# Reshaping a nanobody's interface with a SPOR domain-containing protein

The target was a SPOR domain-containing protein from Bacteroidia.

Target sequence: MQHLKKERQEKAKPEQKEKTYDTGEYTQPANYGDVSMRSEEVEVVRGAIDHKAKYFIILGSFSVEDNANKLVRRLAKQGFAPNILRSPSGMYRVSGYYFNDERAARMEVDAIRKKYPEYDDLWLLIKK

Starting nanobody, numbered sequentially along the chain: EVQLVESGGGLVQAGGSLRLSCVASGINIRLHFMAWYRQPPGNERDWVATIIEDLIDYADSVKGRFTVSRDNAKNTLYLQMNSLEPEDTATYYCWDANNRIWGQGTLVTVSS

Structure prediction before any mutation:
Amino acid sequence: MQHLKKERQEKAKPEQKEKTYDTGEYTQPANYGDVSMRSEEVEVVRGAIDHKAKYFIILGSFSVEDNANKLVRRLAKQGFAPNILRSPSGMYRVSGYYFNDERAARMEVDAIRKKYPEYDDLWLLIKK
Amino acid sequence: EVQLVESGGGLVQAGGSLRLSCVASGINIRLHFMAWYRQPPGNERDWVATIIEDLIDYADSVKGRFTVSRDNAKNTLYLQMNSLEPEDTATYYCWDANNRIWGQGTLVTVSS
Repeated sequence: MQHLKKERQEKAKPEQKEKTYDTGEYTQPANYGDVSMRSEEVEVVRGAIDHKAKYFIILGSFSVEDNANKLVRRLAKQGFAPNILRSPSGMYRVSGYYFNDERAARMEVDAIRKKYPEYDDLWLLIKK
Repeated sequence: EVQLVESGGGLVQAGGSLRLSCVASGINIRLHFMAWYRQPPGNERDWVATIIEDLIDYADSVKGRFTVSRDNAKNTLYLQMNSLEPEDTATYYCWDANNRIWGQGTLVTVSS
């Protein structure tokens, strides 16, 4: 598994936007950064989630479940609370945290990006 | 409403064994991402072991000496510690990652 890091987001690359950090006047001054969001009807494969859970921070997506399990183990060592969700297309989405509130999720995205540069390709899944 | 209560800490001589327990309430431990951490005196909290369903992992410093297990009927997580060394001296904490809840900790002291 020489390319485990590249396999984290093999089919779920976030859409990138042009960077302009201070373009808005009297909008919220906090810069949460850009993050791709996608709605999917997923099933929980590993871990327990709150029935109200809506927003999942996806730190990797894999076609093979064992590779998703490897990321779960790494996230565990890093202090995350990982889950595995299965997409309609059969991908295994590895979540590091979940929320019922979008603002809370976006704040955590900013915190993760600051602390863990290796997760710069993270995205938000909205659970249908 | 969620509580984790560790017990089983104490003073033990180097080379000895100890079993820690973490009794959980308000959750079903079988389904949760659970971990053991330890905090040596005057130091940061260090990861020891994790268990999520059938996935178990250990820090290199304890691998082969410590074993995590659980008893679902008692809703209890265990840490069996064998071949204890003075550097294992720490307060040991149970962690429920799903709720981000720590237990109160149990002190383990290993004397030479």

All structures and binding outcomes described here were computed, not measured.

## CDR2 and CDR3 contacts

Carrying L55S and N98K, the binder was predicted to bind worse than its parent, the starting design. In CDR2, Leu55 had rested against the target's Arg46 and Asn69, while Asn98 in CDR3 had hydrogen-bonded to the backbone of target Ala48. The variant could not be placed reliably, so lost packing around the small serine is only a possible cause.

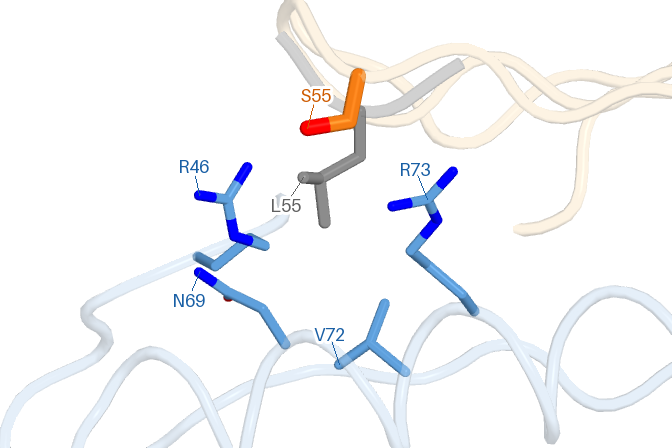
L55S on the parent's pose, with the old side chain gray, the new one orange, and target Arg46, Asn69, Val72 and Arg73 blue. Dashes in these pictures mark polar contacts in a single prediction; the description keeps to bonds found in a majority of the models.

With T50D and R100K, the binder was expected to bind about as tightly, and the parent stayed. Asp50 only grazed target Arg73 and Lys77, where threonine had leaned on Ala76. Lys100 exchanged packing against target Tyr97 for a hydrogen bond to the Gly79 backbone. Gains and losses, including that of binder Asp57's salt bridge to Arg73, apparently cancelled.

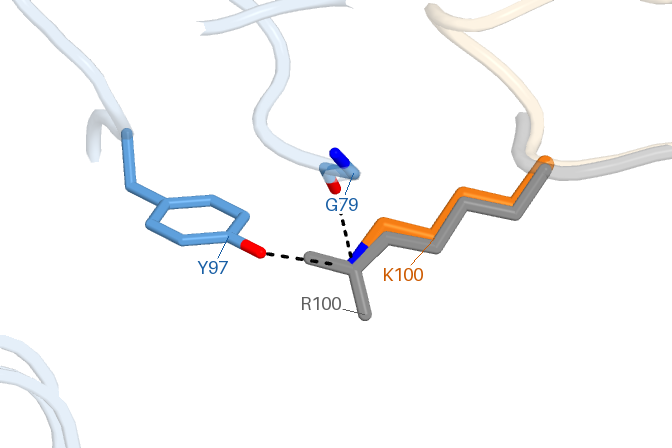
R100K beside target Gly79 and Tyr97, with the parent laid onto the variant's pose.

Introducing D57L and R100N brought a decline in predicted binding. The binder's Asp57 had formed salt bridges with Arg73 and Lys77 on a target helix, which leucine cannot do, and asparagine may be too short to reach target Tyr97. No dependable complex emerged to distinguish these explanations.

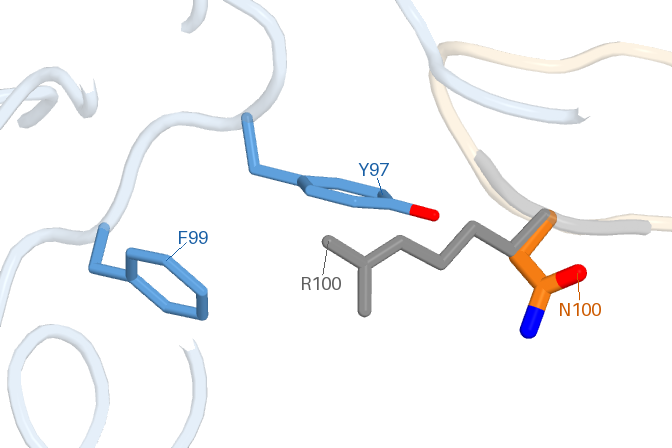
R100N on the parent's pose, near target Tyr97 and Phe99.

## CDR1 and CDR2 around target Arg46 and Ala48

The L31Y and R100H variant was dropped, as it was predicted to bind worse. The binder's Leu31 had met target Ala48 through both packing and a main-chain hydrogen bond. Rigid rings may have fitted poorly there or beside target Tyr97, although the binding geometry was too uncertain to tell.

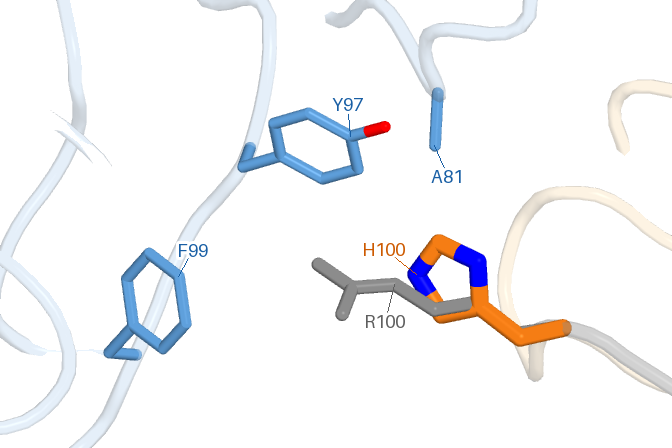
R100H on the parent's pose, near target Ala81, Tyr97 and Phe99.

Together, H32Q, E53L and L55I reduced the computed affinity and left no convincing pose. The binder's His32 had hardly reached the target, but Glu53 had made a salt bridge with target Arg46 and a hydrogen bond to the Gly47 backbone. Losing that carboxylate is a plausible cause, though it was not tested alone.

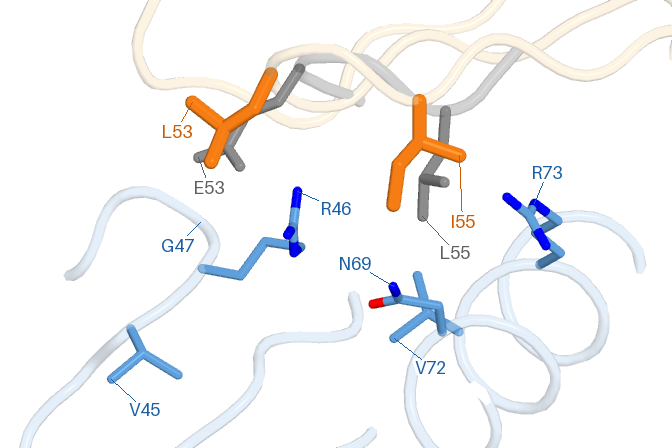
L55I and E53L with target Arg46, Gly47, Asn69 and their neighbours.

When the binder underwent I52L and L55I, its complex was predicted to form about as readily, and neither mutation was kept. Residue 52 moved its contact from target Val72 to Arg46, while Ile55 retained Arg46 and Asn69 and added Val72 and Arg73. Swapping these isomers seemed merely to redistribute the packing.

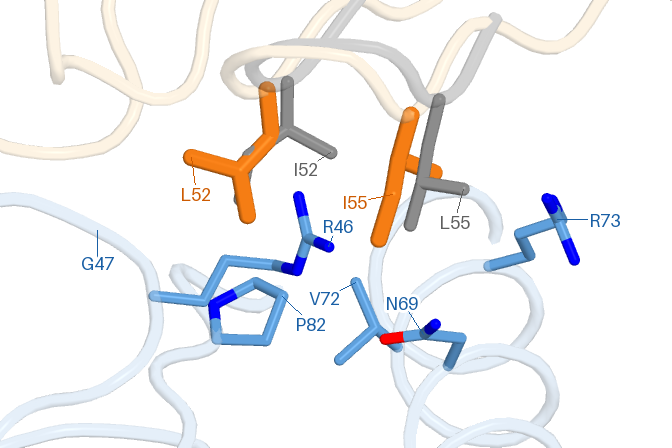
L55I and I52L among target Arg46, Asn69, Val72 and Arg73.

## CDR2 along the target helix

Carrying D57I, N98D and R100S, the binder was impaired in predicted binding and had no well-defined placement. Isoleucine could not replace Asp57's salt bridges to the target helix, and serine offered target Tyr97 little surface. Asp98 also lacked the amide donor that had probably served the backbone of target Ala48.

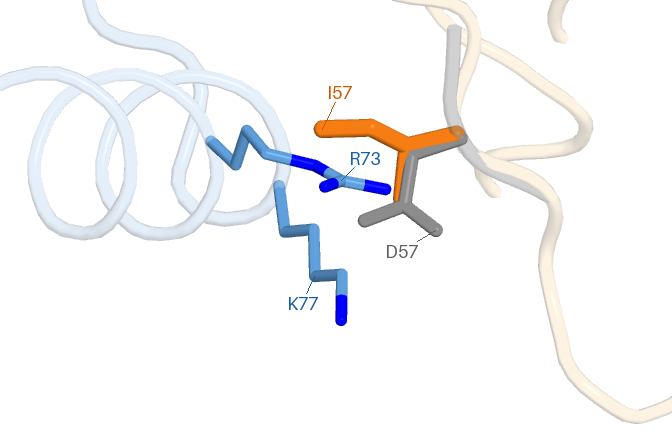
D57I on the parent's pose, facing target Arg73 and Lys77.

With H32W and L55V, the binder was expected to bind less tightly. Tryptophan added bulk where histidine had just brushed target Ala48, and valine shortened the side chain lying against target Arg46 and Asn69. Without a trustworthy pose, crowding and lost reach both remained conjecture.

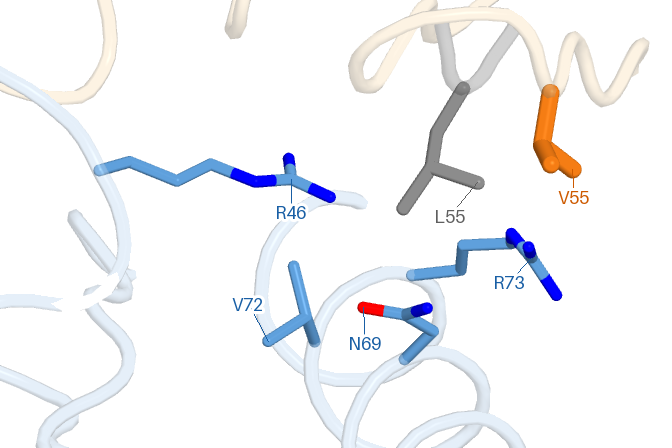
L55V with target Arg46, Asn69, Val72 and Arg73.

Introducing L55K, I56Y and A97W lowered predicted binding and left the complex unresolved. Lys55 would bring positive charge close to target Arg46, and tryptophan may not fit where the binder's small Ala97 had met target Ala81. Binder Ile56 had made only glancing contact with Arg73, so its replacement was harder to interpret.

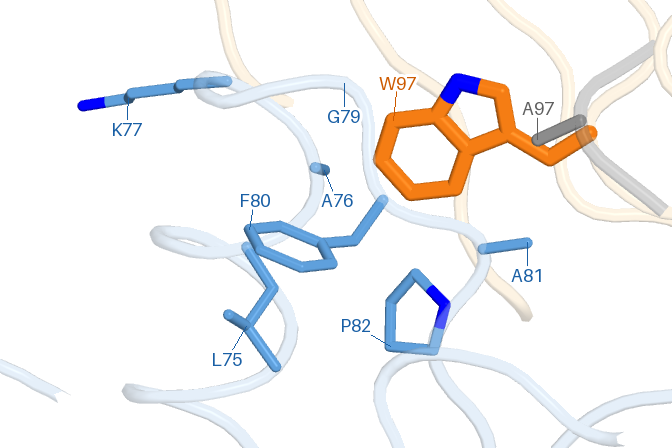
A97W on the parent's pose, beside target Ala76, Gly79, Phe80, Ala81 and Pro82.

The I56K and D57G variant was also discarded for weaker predicted binding. Glycine removed the carboxylate that had paired with target Arg73 and Lys77, and lysine added a like charge nearby. A poorer electrostatic match is a reasonable inference, but no reliable structure supported it.

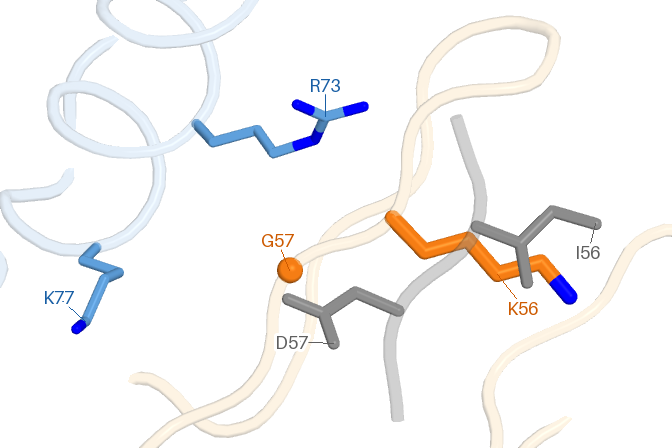
D57G and I56K opposite target Arg73 and Lys77.

For the modelled complex, L55I, D57Y and Y58K were a strongly affinity-enhancing change, and this variant became the parent. Tyr57 gave up the aspartate's salt bridges and lay across target Val72, Arg73 and Ala76, suggesting that this helix accommodates a broad ring well. Residue 58, previously without a stable contact, hydrogen-bonded through its backbone to Arg73, while Ile55 stayed against target Arg46 but left Asn69.

Elsewhere, the binder's Tyr37 gained hydrogen bonds to the target backbone at Lys77 and Gly79, and its Trp95 bonded to the Gly79 backbone too, although its Asp54 lost a salt bridge to Arg46. No single mutation could be credited.

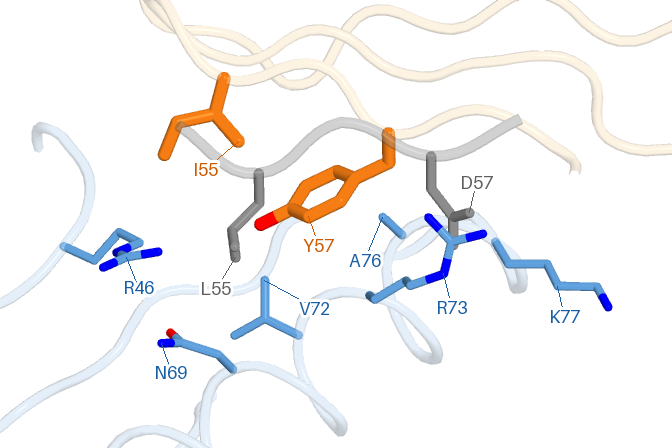
D57Y and L55I with target Arg46, Val72, Arg73 and Ala76.

## CDR1 and CDR3 at the target's Gly79 to Pro82 loop

When this parent underwent W95S and R100L, the complex was predicted to form far less readily, with no settled pose. Trp95 had both covered target Gly79 and bonded to its backbone, and Arg100 had lain against target Tyr97 while pairing with Glu108. Serine probably lacked the reach for the first role, and leucine lacked the charge for the second.

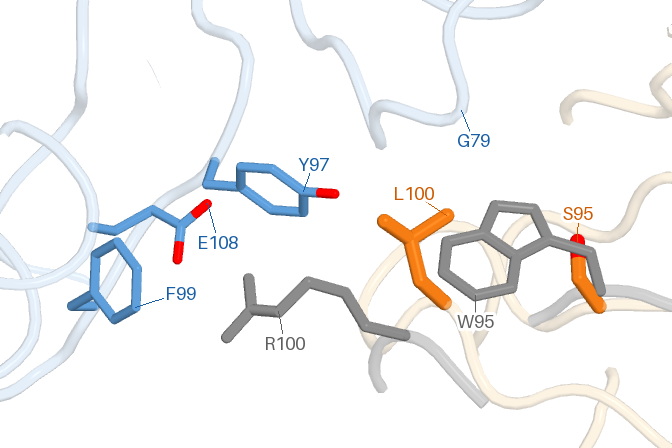
R100L and W95S on the parent's pose, near target Gly79, Tyr97, Phe99 and Glu108.

Carrying R30A, H32Q and K58Y, the binder was severely impaired in predicted binding and could not be positioned with confidence. The contacts did not explain this well. Its Arg30 and His32 had held no persistent contact with the target, and Lys58 had bonded to target Arg73 through main-chain atoms that tyrosine also has.

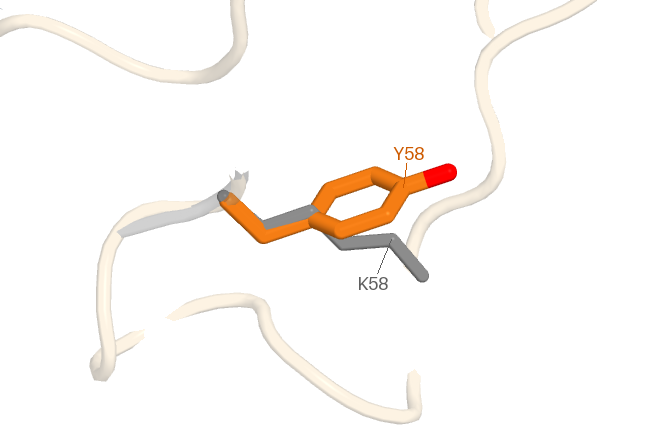
K58Y on the parent's pose, with no target residue close enough to be drawn.

With F33L, E53L and Y57F, the binder was expected to bind much less tightly. Leucine replaced the ring that had covered target Ala81 and Pro82, and residue 53 lost the polar group that, in this parent, had bonded to the target's Ala48 backbone. Residue 57 lost only its hydroxyl. No credible pose showed which loss mattered.

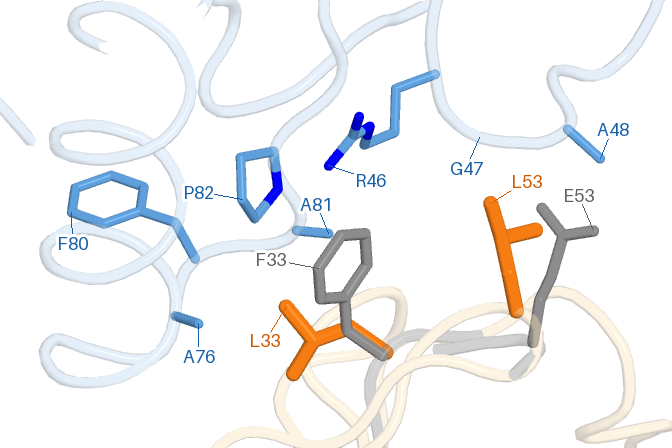
F33L and E53L on the parent's pose, near target Arg46, Ala48, Ala81 and Pro82.

Introducing I29V and F33N gave a large improvement in predicted binding, and both were carried forward. Asn33 kept contact with target Ala81 and replaced the ring's packing against Pro82 with a hydrogen bond to that residue's backbone. The binder's Tyr37 gained a bond to the backbone of target Ala76, its Trp47 settled against that alanine as Tyr57 left it, and its Ile52 reached target Arg46.

A small amide may suit the loop's exposed backbone and let the framework seat more closely. Binder residue 29 had no lasting target contact before or after, but an indirect contribution could not be excluded.

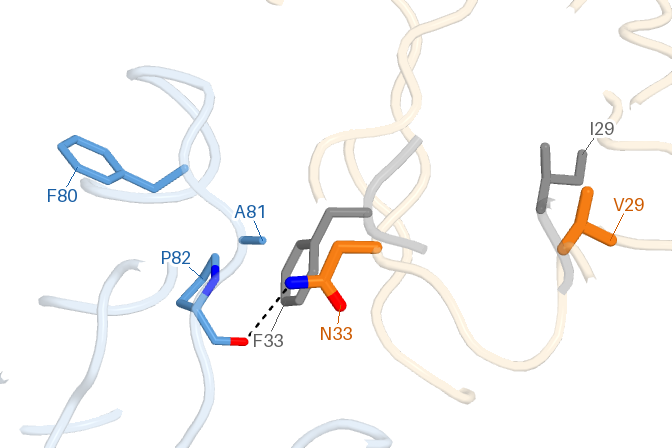
F33N and I29V with target Phe80, Ala81 and Pro82.

## Binder side chains facing target Arg46, Ala48 and Ala81

The I55S, Y57E and A97G variant was rejected, with far worse predicted binding than the new parent. Ser55 hydrogen-bonded to target Arg46, and Glu57 formed salt bridges with Arg46 and Arg73. However, tyrosine's contact with target Val72 disappeared, Gly97 scarcely reached target Ala81, and the binder's Tyr37, Trp47 and Ile52 all lost contacts. The new polar pairs apparently could not repay the lost packing.

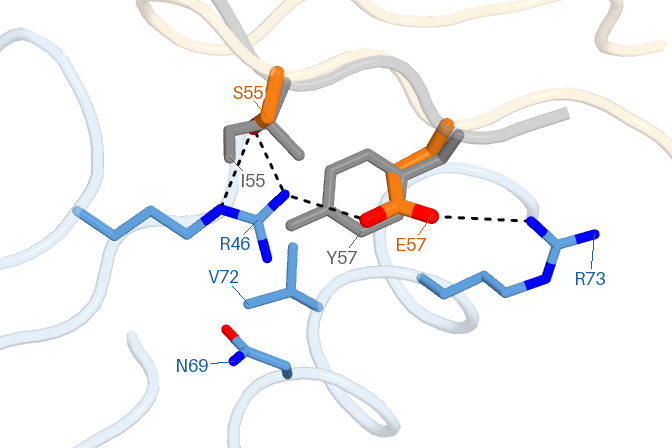
Y57E and I55S with target Arg46, Asn69, Val72 and Arg73.

In the complex, L31I with N98G sharply reduced the computed affinity. Ile31 made fuller contact with target Ala48 than leucine had, and residue 98 remained marginal, but the whole binder shifted. Its Asn33 left target Ala81, its Tyr37 lost the bonds to Ala76 and Lys77, and its Lys63 approached the like-charged target Arg73. Isoleucine's branching or glycine's flexibility may have altered how the loops sat.

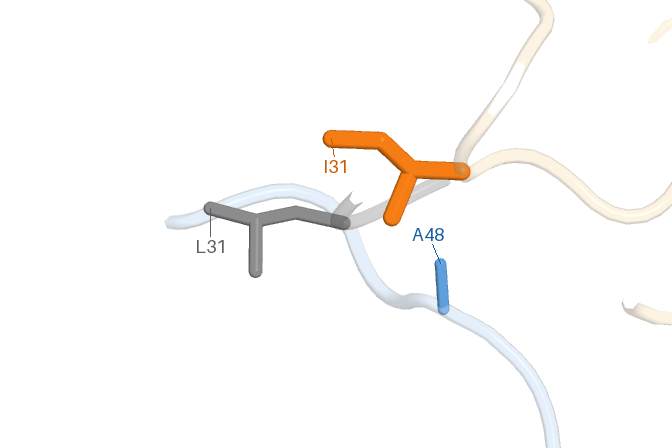
L31I beside target Ala48.

When the binder underwent N33Y, I55Y and A59H, its complex was expected to form much less readily, and no clear arrangement emerged. Every mutation added bulk. Tyr33 would probably forfeit the hydrogen bond to the backbone of target Pro82, while the other rings may have crowded target Arg46 and Arg73.

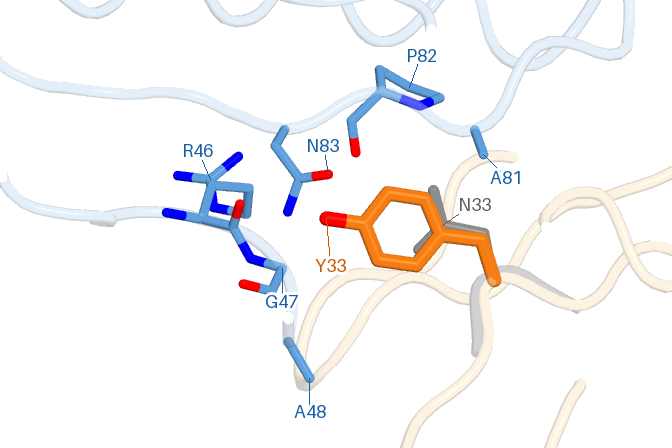
N33Y on the parent's pose, near target Arg46, Ala48, Ala81 and Pro82.

Carrying T50K and A97G, the binder was greatly impaired in predicted binding. Thr50 had sat against target Ala76, where a long cationic side chain would be flanked by the target's Arg73 and Lys77. Glycine removed the methyl group that had met target Ala81. Both explanations were tentative, since the variant's pose was uncertain.

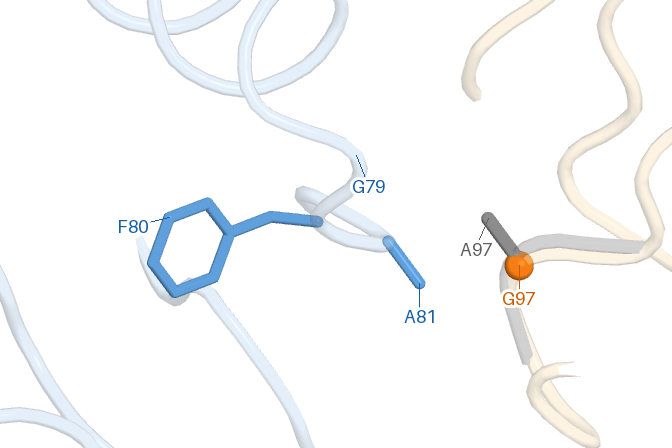
A97G on the parent's pose, beside target Gly79, Phe80 and Ala81.

## The whole interface

The best design carried I29V, F33N, L55I, D57Y and Y58K. It was predicted to bind far better than the starting nanobody, with a confidently modelled interface.

Final sequence: EVQLVESGGGLVQAGGSLRLSCVASGINVRLHNMAWYRQPPGNERDWVATIIEDIIYKADSVKGRFTVSRDNAKNTLYLQMNSLEPEDTATYYCWDANNRIWGQGTLVTVSS

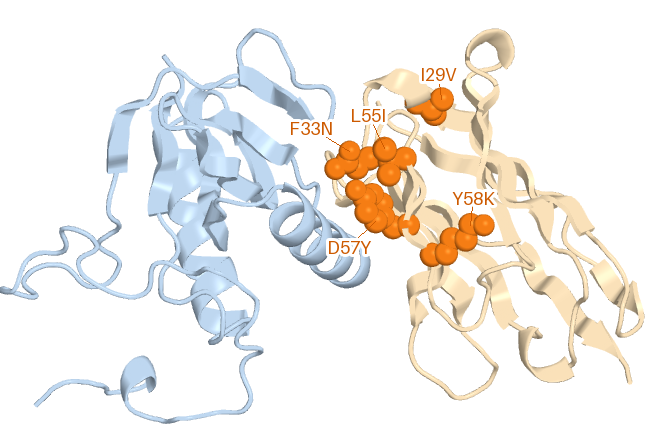
The final complex, with the target pale blue, the binder pale orange and side chains that differ from the start as orange spheres.

The predictions favored a binder that hydrogen-bonds to the target backbone from Ala76 to Pro82, using a small amide at position 33 and the aromatic donors Tyr37 and Trp95. Compact side chains, the binder's Thr50 and Ala97, fitted against target Ala76 and Ala81. Along the target helix, they favored the rings of binder Trp47 and Tyr57, with Asp60 and the Lys58 backbone engaging target Arg73.

Around target Arg46 and Gly47, the preferred binder had aliphatic residues at 52 and 55 and glutamate at 53. At position 100, a long cationic side chain could meet both Tyr97 and Glu108 of the target.

Because mutations always came in groups, the warnings apply to combinations. The predictions disfavored variants that put lysine at 50 or 55, glycine or tryptophan at 97, or leucine at 53, or that stripped Trp95 and Arg100 together. They also disfavored gaining salt bridges at the expense of close packing and hydrogen bonds to the target backbone.